# Designing a minibinder for Phloem protein 2-A1

The target is Phloem protein 2-A1, from Pentapetalae.

Target sequence: MQKKWVDEKSGHSGFMLYPRSLYITWGHTEHWDWKCFKETSDENIEVARLSHVCWLDVRGKLQISDLSPGTVYEITYVVKLEKRASGWELPIKLRLSLPDGTVKVRQVSLFEKPRGRDIELQVGTFEAQENEEREVCFDLYEHGGHWKSGLIIKGAVVKPKI

Starting binder sequence: MSKKERKGRKALKKALKKFRAYVRENFSDLTDPDEQPPLDDEFDELSDEVFRAARKAGLKRRKYDHMVYKIIHKYYLKNQ

Backbone model:
């Protein structure tokens, strides 16, 4: 499930990818709890709450042909930490992958992020190329052997940067 | 140990063998840490079989999740 809107400042489309349109490792199992939140419209939106896992791997993708050629886009995961969240002492990784082979990986610490509020985790930016039929990929992951819990994935936002 | 748990342990051994073979075959050649491992339908089916068998064998989630992680870690980016 995803949502498309028109960004008033730029006139180009933005996209919200809700968690059911993401590829979440073992998202169909007891490792994740799916909860409904009410959004500002009449929509009920499912979010993915991490119960416990070692292998955290969340992947998003979007067809670049759905974007405005020549426009720079920014990609952001929207997440939340529950009060009892644990296992976030080490940074998580955010990966941006483009069809030309460009891969950008950055680390971000959740350890000191506020609990109970939405957190925006910027994955990166890219320029949508004309006539590109392939996808941009944006991933949030941490593959260490320690237990992680209490992270809520609310979605990923792909929007014009200006 | 119950009959159910004993059958579960037998099923778990079989499920782990299949999962390990899949991971060995499909993850071992990934040498670039930025390359996406193949988390496809077969991966999900094989891991689900492990989880079901582990629960039948009486294992707790922490234990069987770590078992699956160790198999992945053994072969994914093998030189790490």
């Amino acid at each position: 499930m995803q949502k498309k809107w028109v960004d008033e400042k730029s006139g180009h489309s933005g996209f919200m990818l809700y968690p059911r349109s993401l590829y979440i490792t073992w998202g169909h199992t007891e490792h994740w709890d799916w909860k409904c939140f009410k959004e500002t419209s009449d929509e009920n939106i499912e979010v993915a709450r991490l119960s416990h896992v070692c292998w955290l791997d969340v992947r998003g993708k979007l067809q670049i042909s759905d974007l405005s050629p020549g426009t720079v886009y920014e990609i952001t995961y929207v997440v939340k930490l529950e009060k009892r969240a644990s296992g976030w002492e080490l940074p998580i990784k955010l990966r941006l992958s483009l069809p030309d082979g460009t891969v950008k990986v950055r680390q971000v610490s959740l350890f000191e992020k506020p609990r109970g509020r939405d957190i925006e985790l910027q994955v990166g930016t890219f320029e949508a190329q004309e006539n590109e039929e392939r996808e941009v990929c944006f991933d949030l992951y941490e593959h260490g052997g320690h237990w992680k819990s209490g992270l809520i994935i609310k979605g990923a936002v792909v929007k014009p940067k200006i | 140990m119950s009959k159910k748990e004993r059958k579960g342990r037998k099923a778990l051994k079989k499920a782990l063998k299949k999962f390990r073979a899949y991971v060995r075959e499909n993850f071992s050649d990934l040498t670039d840490p930025d390359e996406q491992p193949p988390l496809d339908d077969e991966f999900d089916e094989l891991s689900d079989e492990v989880f079901r068998a582990a629960r039948k064998a009486g294992l707790k989630r922490r234990k069987y999740d770590h078992m699956v992680y160790k198999i992945i870690h053994k072969y994914y980016l093998k030189n790490q």

Every structure here, and every gain, loss or lack of change in affinity, is computed rather than measured.

## Gln36Tyr

What happens when Gln36, in a binder loop, becomes tyrosine? Predicted affinity decreases. The glutamine lies against the target's Arg59, whereas the tyrosine candidate cannot be placed reliably on the target. A rigid ring may fit poorly here, and the starting design remains the current lead.

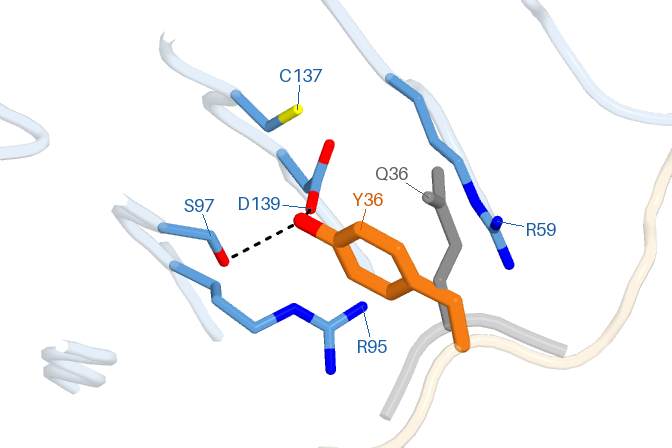
Gln36Tyr, with the old side chain in gray, the new one in orange and target residues, including Arg59, Arg95 and Asp139, in blue. Throughout, dashed lines are the polar contacts of just the one model drawn; the text counts only contacts that most of the models share.

## Phe51Thr

How does threonine fare in place of Phe51, in the binder's second helix? Predicted affinity decreases sharply, so the mutation is dropped. Phenylalanine rests against the target's Trp26 and His31, and no dependable binding arrangement emerges without it. A small, polar side chain probably cannot cover those rings.

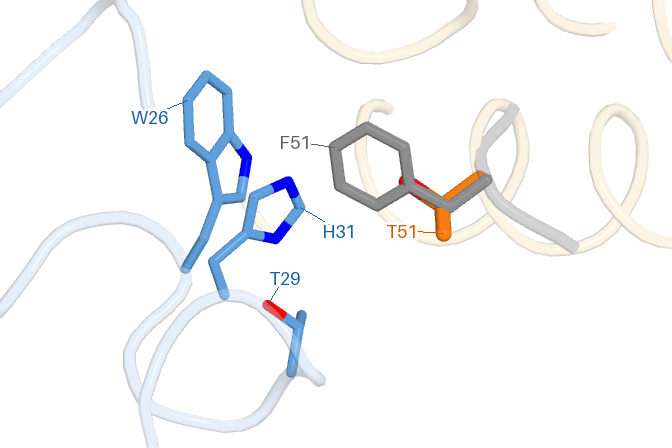
Phe51Thr beside the target's Trp26, Thr29 and His31.

## Phe51Tyr

What if the binder's Phe51 becomes tyrosine instead? There is a large decrease in predicted affinity, and phenylalanine stays. Tyrosine retains the ring that meets the target's Trp26 and His31, yet the binder's placement becomes uncertain. The site may lack room or a hydrogen-bond partner for the added hydroxyl.

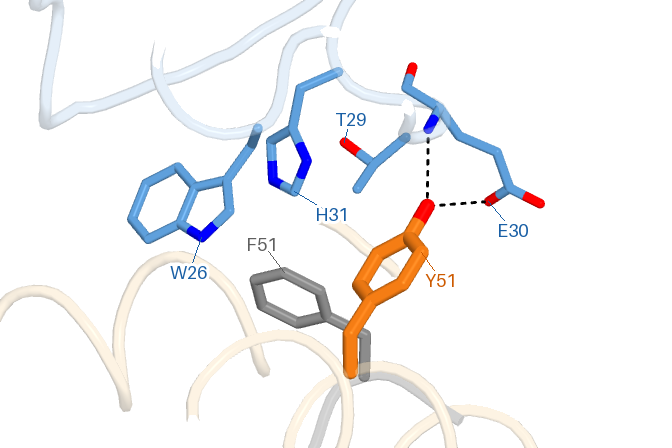
Phe51Tyr with the target's Trp26, Thr29, Glu30 and His31.

## Arg62Phe

What does phenylalanine do in place of Arg62, in the binder's third helix? Predicted affinity is about the same, so the current lead stands. Both side chains touch the target's Trp147, and the binder's Tyr64 adds contact with the target's Glu30. The positive charge appears dispensable.

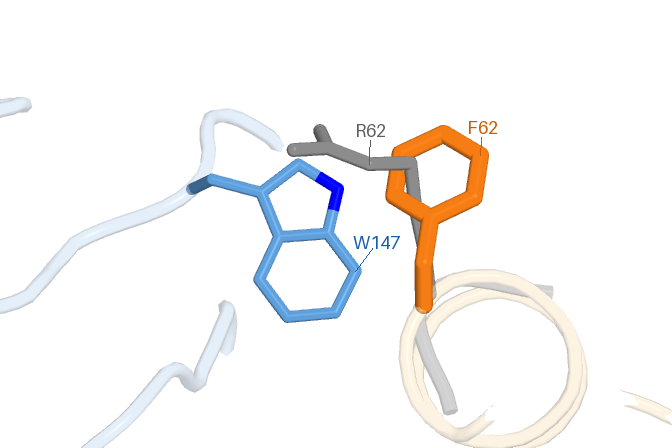
Arg62Phe next to the target's Trp147.

## Arg62Leu

And if the binder's Arg62 becomes leucine? Predicted affinity holds steady, and arginine is retained. Leucine keeps the contact with the target's Trp147 and also reaches its His52. Charged, aromatic and aliphatic side chains perform alike, which suggests a tolerant position.

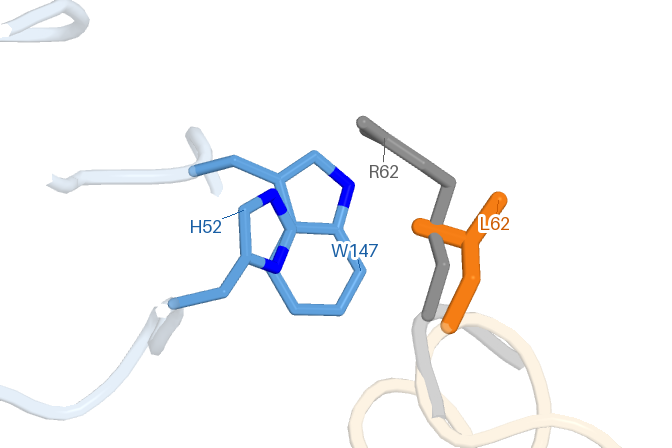
Arg62Leu with the target's His52 and Trp147.

## Gln36Met

How does the binder respond to methionine in place of its loop residue Gln36? Predicted affinity increases, making this candidate the current lead. Where glutamine meets only the target's Arg59, methionine also reaches Arg95, Tyr141 and His143.

Arginine is charged at its tip, but its hydrocarbon stem offers nonpolar surface. Flexible methionine can plausibly settle among these stems and rings in a way that the stiffer tyrosine cannot.

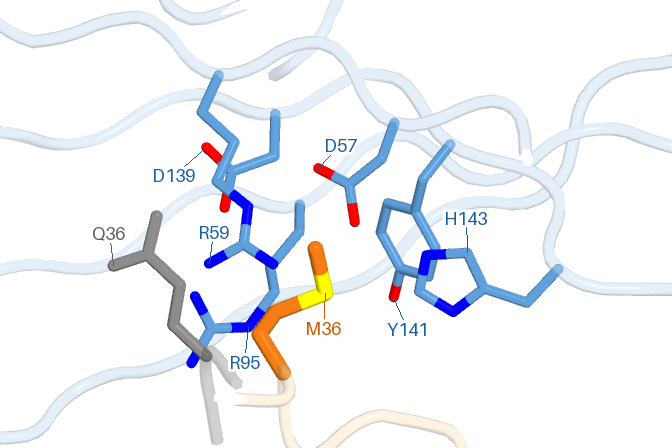
Gln36Met among target residues including Arg59, Arg95, Tyr141 and His143.

## His66Tyr

What follows when His66, in the binder's third helix, becomes tyrosine? Predicted affinity increases, and the mutation is carried forward. Histidine only grazes the target's Trp147, and tyrosine only grazes its Cys54 and Gly145, so direct contact explains little.

Next door, the binder's Asp65 trades packing against the target's Trp147 for a hydrogen bond to it. It also touches the target's Val53 and hydrogen-bonds to the backbone of Cys54. The benefit may therefore be indirect.

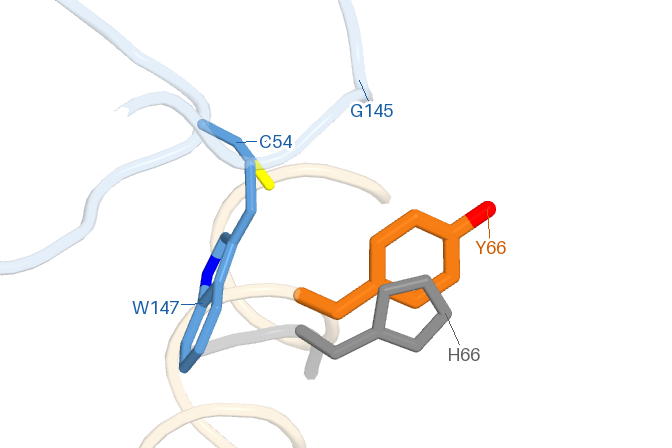
His66Tyr near the target's Cys54, Gly145 and Trp147.

## Tyr69Asn

What is the effect of exchanging Tyr69, in the binder's third helix, for asparagine? The exchange decreases predicted affinity and is not kept. Tyrosine spans the target's Cys54, Gly144 and Gly145 and hydrogen-bonds to the Gly145 backbone, while asparagine reaches only Cys54. The binder's Asp65 also loses its recently gained contacts, and additions elsewhere do not compensate. Glycines leave the backbone exposed, which probably suits a long, flat side chain with a polar tip.

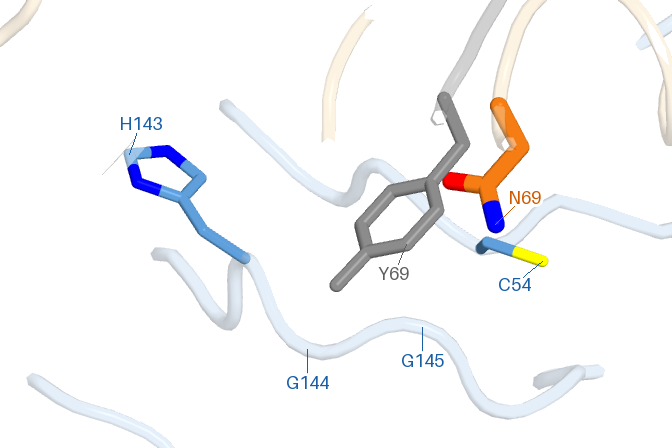
Tyr69Asn with the target's Cys54, His143, Gly144 and Gly145.

## Asp48Pro

How does proline compare with Asp48 in the binder's second helix? Predicted affinity decreases, so aspartate stays. Aspartate lies against the target's His28 and hydrogen-bonds to it. Proline hardly reaches that histidine, and the binder's Asp44 loses contact with it too. Lacking a backbone amide hydrogen, proline may also distort the helix.

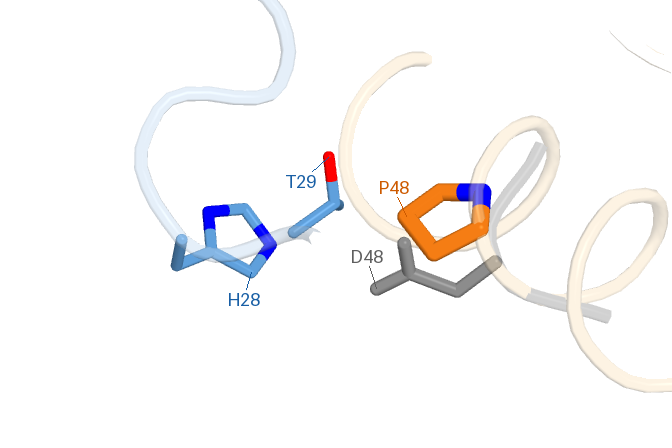
Asp48Pro beside the target's His28 and Thr29.

## Phe51Met

What does methionine bring in place of the binder's Phe51? It brings a steep decrease in predicted affinity and is discarded. In the current lead, phenylalanine nestles against the target's Trp26, Thr29 and His31, but methionine yields no trustworthy complex. Hydrophobicity alone seems insufficient without the flat ring.

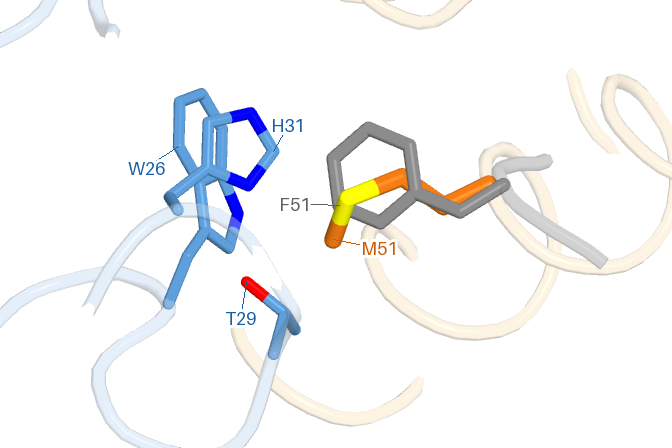
Phe51Met with the target's Trp26, Thr29 and His31.

## Phe51Tyr on the current lead

How does Phe51Tyr fare now that the binder carries Gln36Met + His66Tyr? Predicted affinity again decreases greatly, leaving the current lead in place. Phenylalanine's contacts with the target's Trp26, Thr29 and His31 give way to an uncertain placement. Together, threonine, methionine and tyrosine suggest that this site needs both an aromatic shape and a nonpolar edge.

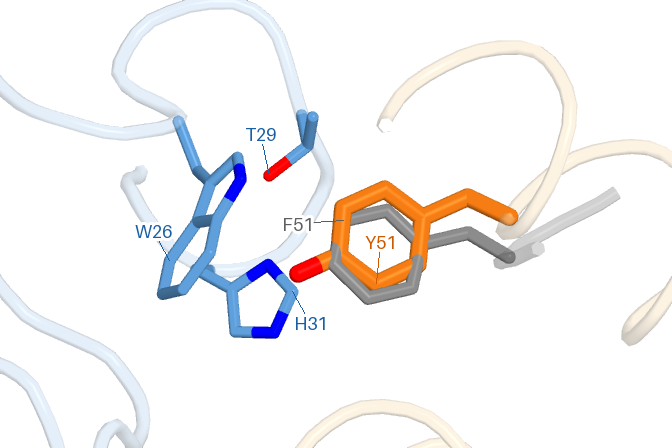
Phe51Tyr near the target's Trp26, Thr29 and His31.

## Asp65Ser

What happens if Asp65, in the binder's third helix, becomes serine? Predicted affinity increases, and this candidate takes over as the current lead. Aspartate hydrogen-bonds to the target's His31, Trp147 and Cys54 backbone. Serine keeps only the bond to His31, while fitting against His31 and Trp147.

Meanwhile, the binder's Tyr66 settles onto the target's Cys54 and Trp147, and the binder's Arg61 meets the target's His31. A smaller, neutral residue may let the surfaces close up while avoiding the cost of burying a charge.

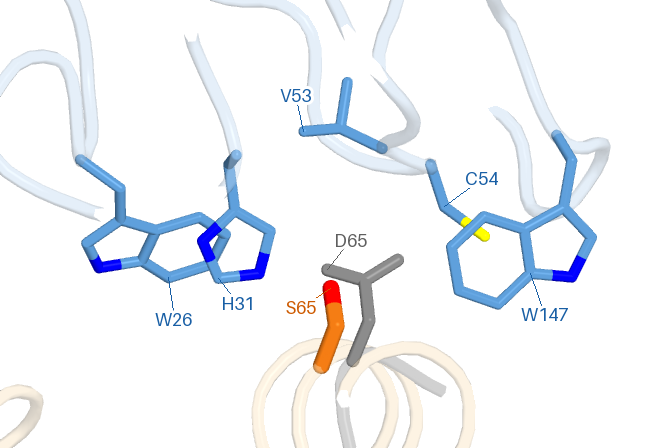
Asp65Ser among the target's Trp26, His31, Val53, Cys54 and Trp147.

## Ala54Gly

What comes of turning Ala54, in the binder's second helix, into glycine? The result is an increase in predicted affinity, and the mutation is kept. Neither residue has a lasting contact with the target. Elsewhere, the binder's Leu77 gains the target's Trp55, while the binder's Asp34 and Ser65 lose the target's Val105 and Trp147, respectively. A small shift of the helices is possible, but the contacts do not explain the gain.

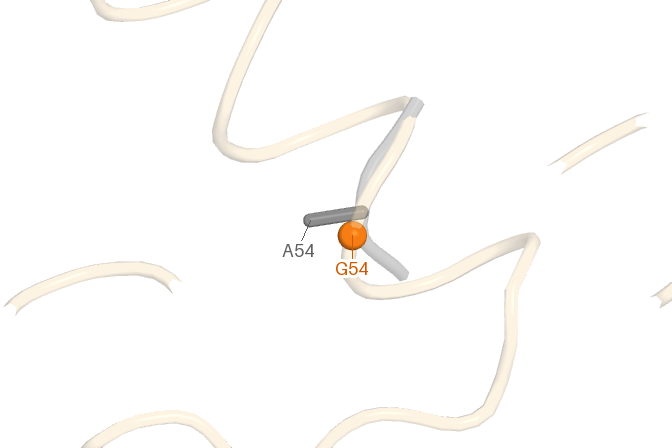
Ala54Gly, with no target residue near enough to be drawn.

## Tyr66Leu

How does leucine serve in place of the binder's Tyr66? Predicted affinity decreases markedly, so tyrosine remains. Tyrosine now rests on the target's Cys54 and Trp147, whereas leucine merely brushes Trp147. The binder's Arg62 also loses its hold on the target's His52, and new contacts from the binder's Asp34 do not make up the difference. Since tyrosine outperforms both histidine and leucine, a large ring may be needed to span this gap.

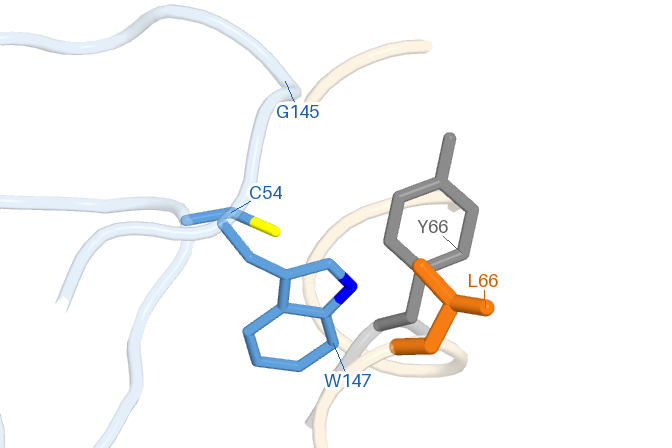
Tyr66Leu with the target's Cys54, Gly145 and Trp147.

## Pro37Glu

What if Pro37, in the binder's loop, becomes glutamate? Predicted affinity shows a large decrease, and the candidate is set aside. Proline sits against the target's Trp55, and its backbone hydrogen-bonds to the target's Arg59. Glutamate forms a salt bridge with Arg59, but gives up Trp55 and brings its negative charge near the target's Asp139.

The binder's Met36 also loses its packing against the target's Arg59 and Arg95. Charge repulsion and the loss of proline's rigid shape probably outweigh the salt bridge.

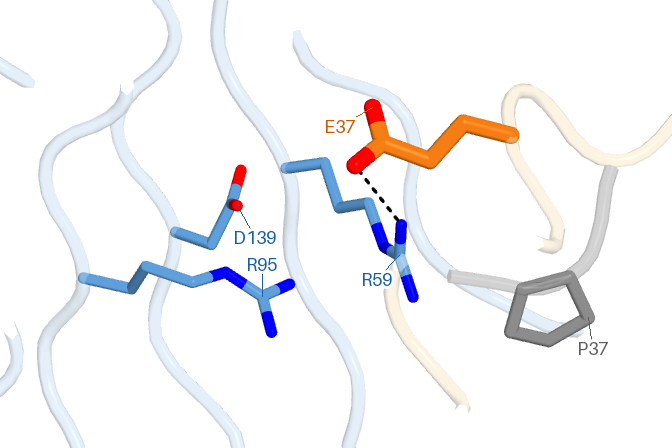
Pro37Glu, with the old binder laid onto the new pose, near the target's Arg59, Arg95 and Asp139.

## Tyr76Leu

What changes when Tyr76, in the binder's third helix, becomes leucine? Predicted affinity decreases, and the current lead is unchanged. Both residues touch the target's Trp55, but the binder's neighboring Leu77 loses the target's Trp55 and His143. The broader tyrosine may help seat this end of the helix.

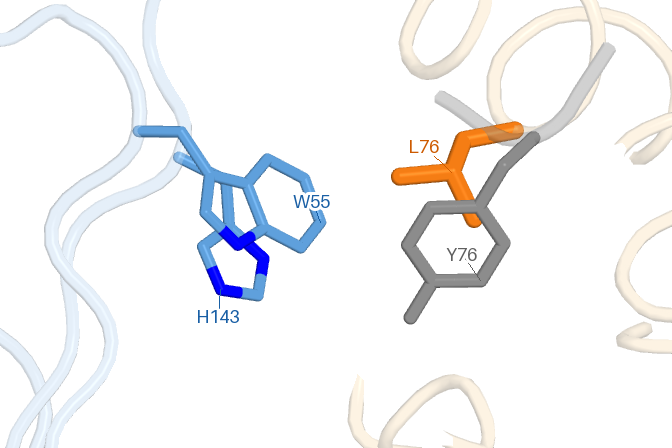
Tyr76Leu beside the target's Trp55 and His143.

## Leu39Arg

How does arginine do in place of Leu39, in the binder's loop? Predicted affinity is essentially unchanged, so leucine stays. Leucine contacts the target's Asp57 and Arg59, while arginine instead lies against its Thr25 and hydrogen-bonds to it. One set of contacts seems to replace another of similar value.

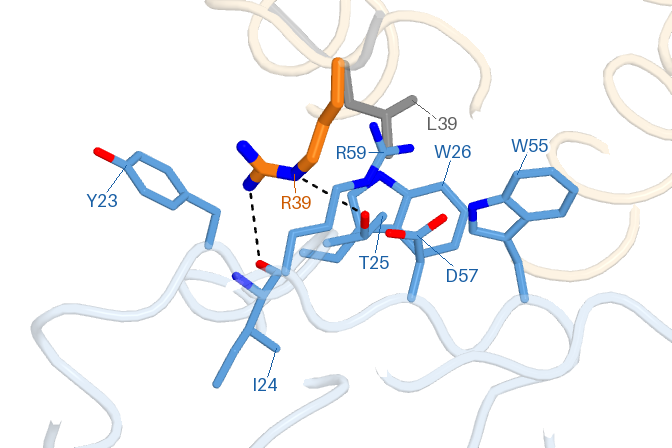
Leu39Arg among target residues including Tyr23, Thr25, Asp57 and Arg59.

## Phe27Trp

What results when Phe27, in the binder's first helix, becomes tryptophan? Predicted affinity increases, and the candidate becomes the current lead. Phenylalanine makes no persistent contact, but tryptophan reaches the target's Trp55. Its larger ring system probably bridges the distance, apparently outweighing the lost contact between the binder's Leu39 and the target's Asp57.

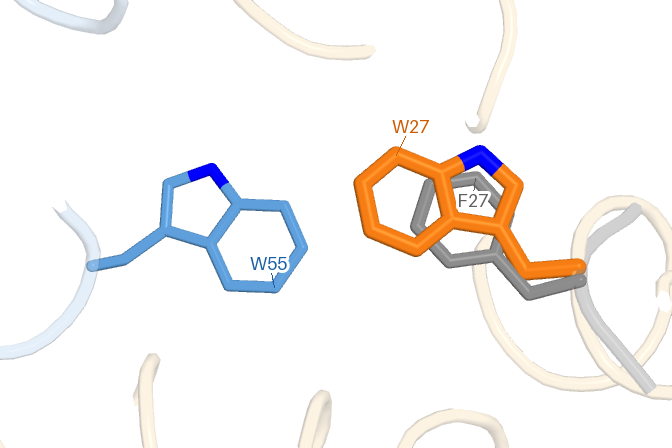
Phe27Trp next to the target's Trp55.

## Phe27Trp + Gln36Met + Ala54Gly + Asp65Ser + His66Tyr

The best design overall combines these mutations. Its predicted affinity is far higher than the starting design's, and its interface is modelled with confidence.

Final binder sequence: MSKKERKGRKALKKALKKFRAYVRENWSDLTDPDEMPPLDDEFDELSDEVFRAGRKAGLKRRKYSYMVYKIIHKYYLKNQ

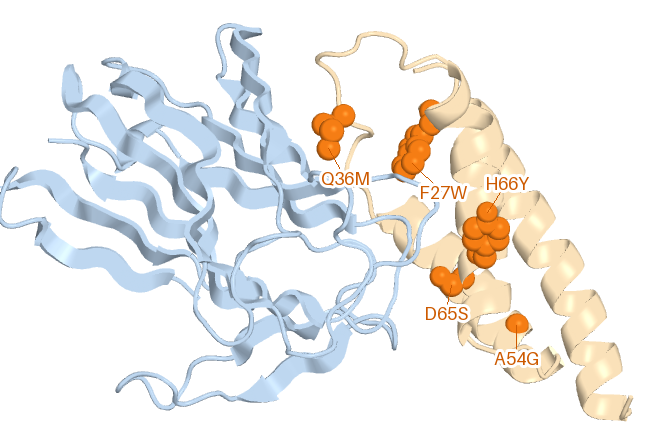
The whole final complex, with the target in pale blue, the binder in pale orange and the side chains that differ from the start as orange spheres.

## What this target wants from a binder

The predictions favor close-fitting rings against the target's aromatic loops. Binder position 51 is especially strict: phenylalanine meets the target's Trp26, Thr29 and His31, and no replacement tried comes close. Tyrosines are favored at binder positions 66 and 69, together covering the target's Cys54 and its loop from His143 to Trp147. Around the target's Trp55, the preferred binder residues are Trp27, Pro37 and Tyr76.

Between these rings, the predictions favor flexible methionine at binder position 36, small, neutral serine at 65, and aspartate at 48 to hydrogen-bond with the target's His28. Glycine is preferred at binder position 54 for unclear reasons, while 39 and 62 tolerate the alternatives tried.

The predictions argue against shrinking the binder's interface rings, putting tyrosine at 36 or 51, placing proline in the helix at 48, or bringing a negative charge near the target's Asp139 from position 37. Across these candidates, fit appears to matter more to predicted affinity than an extra hydrogen bond or salt bridge.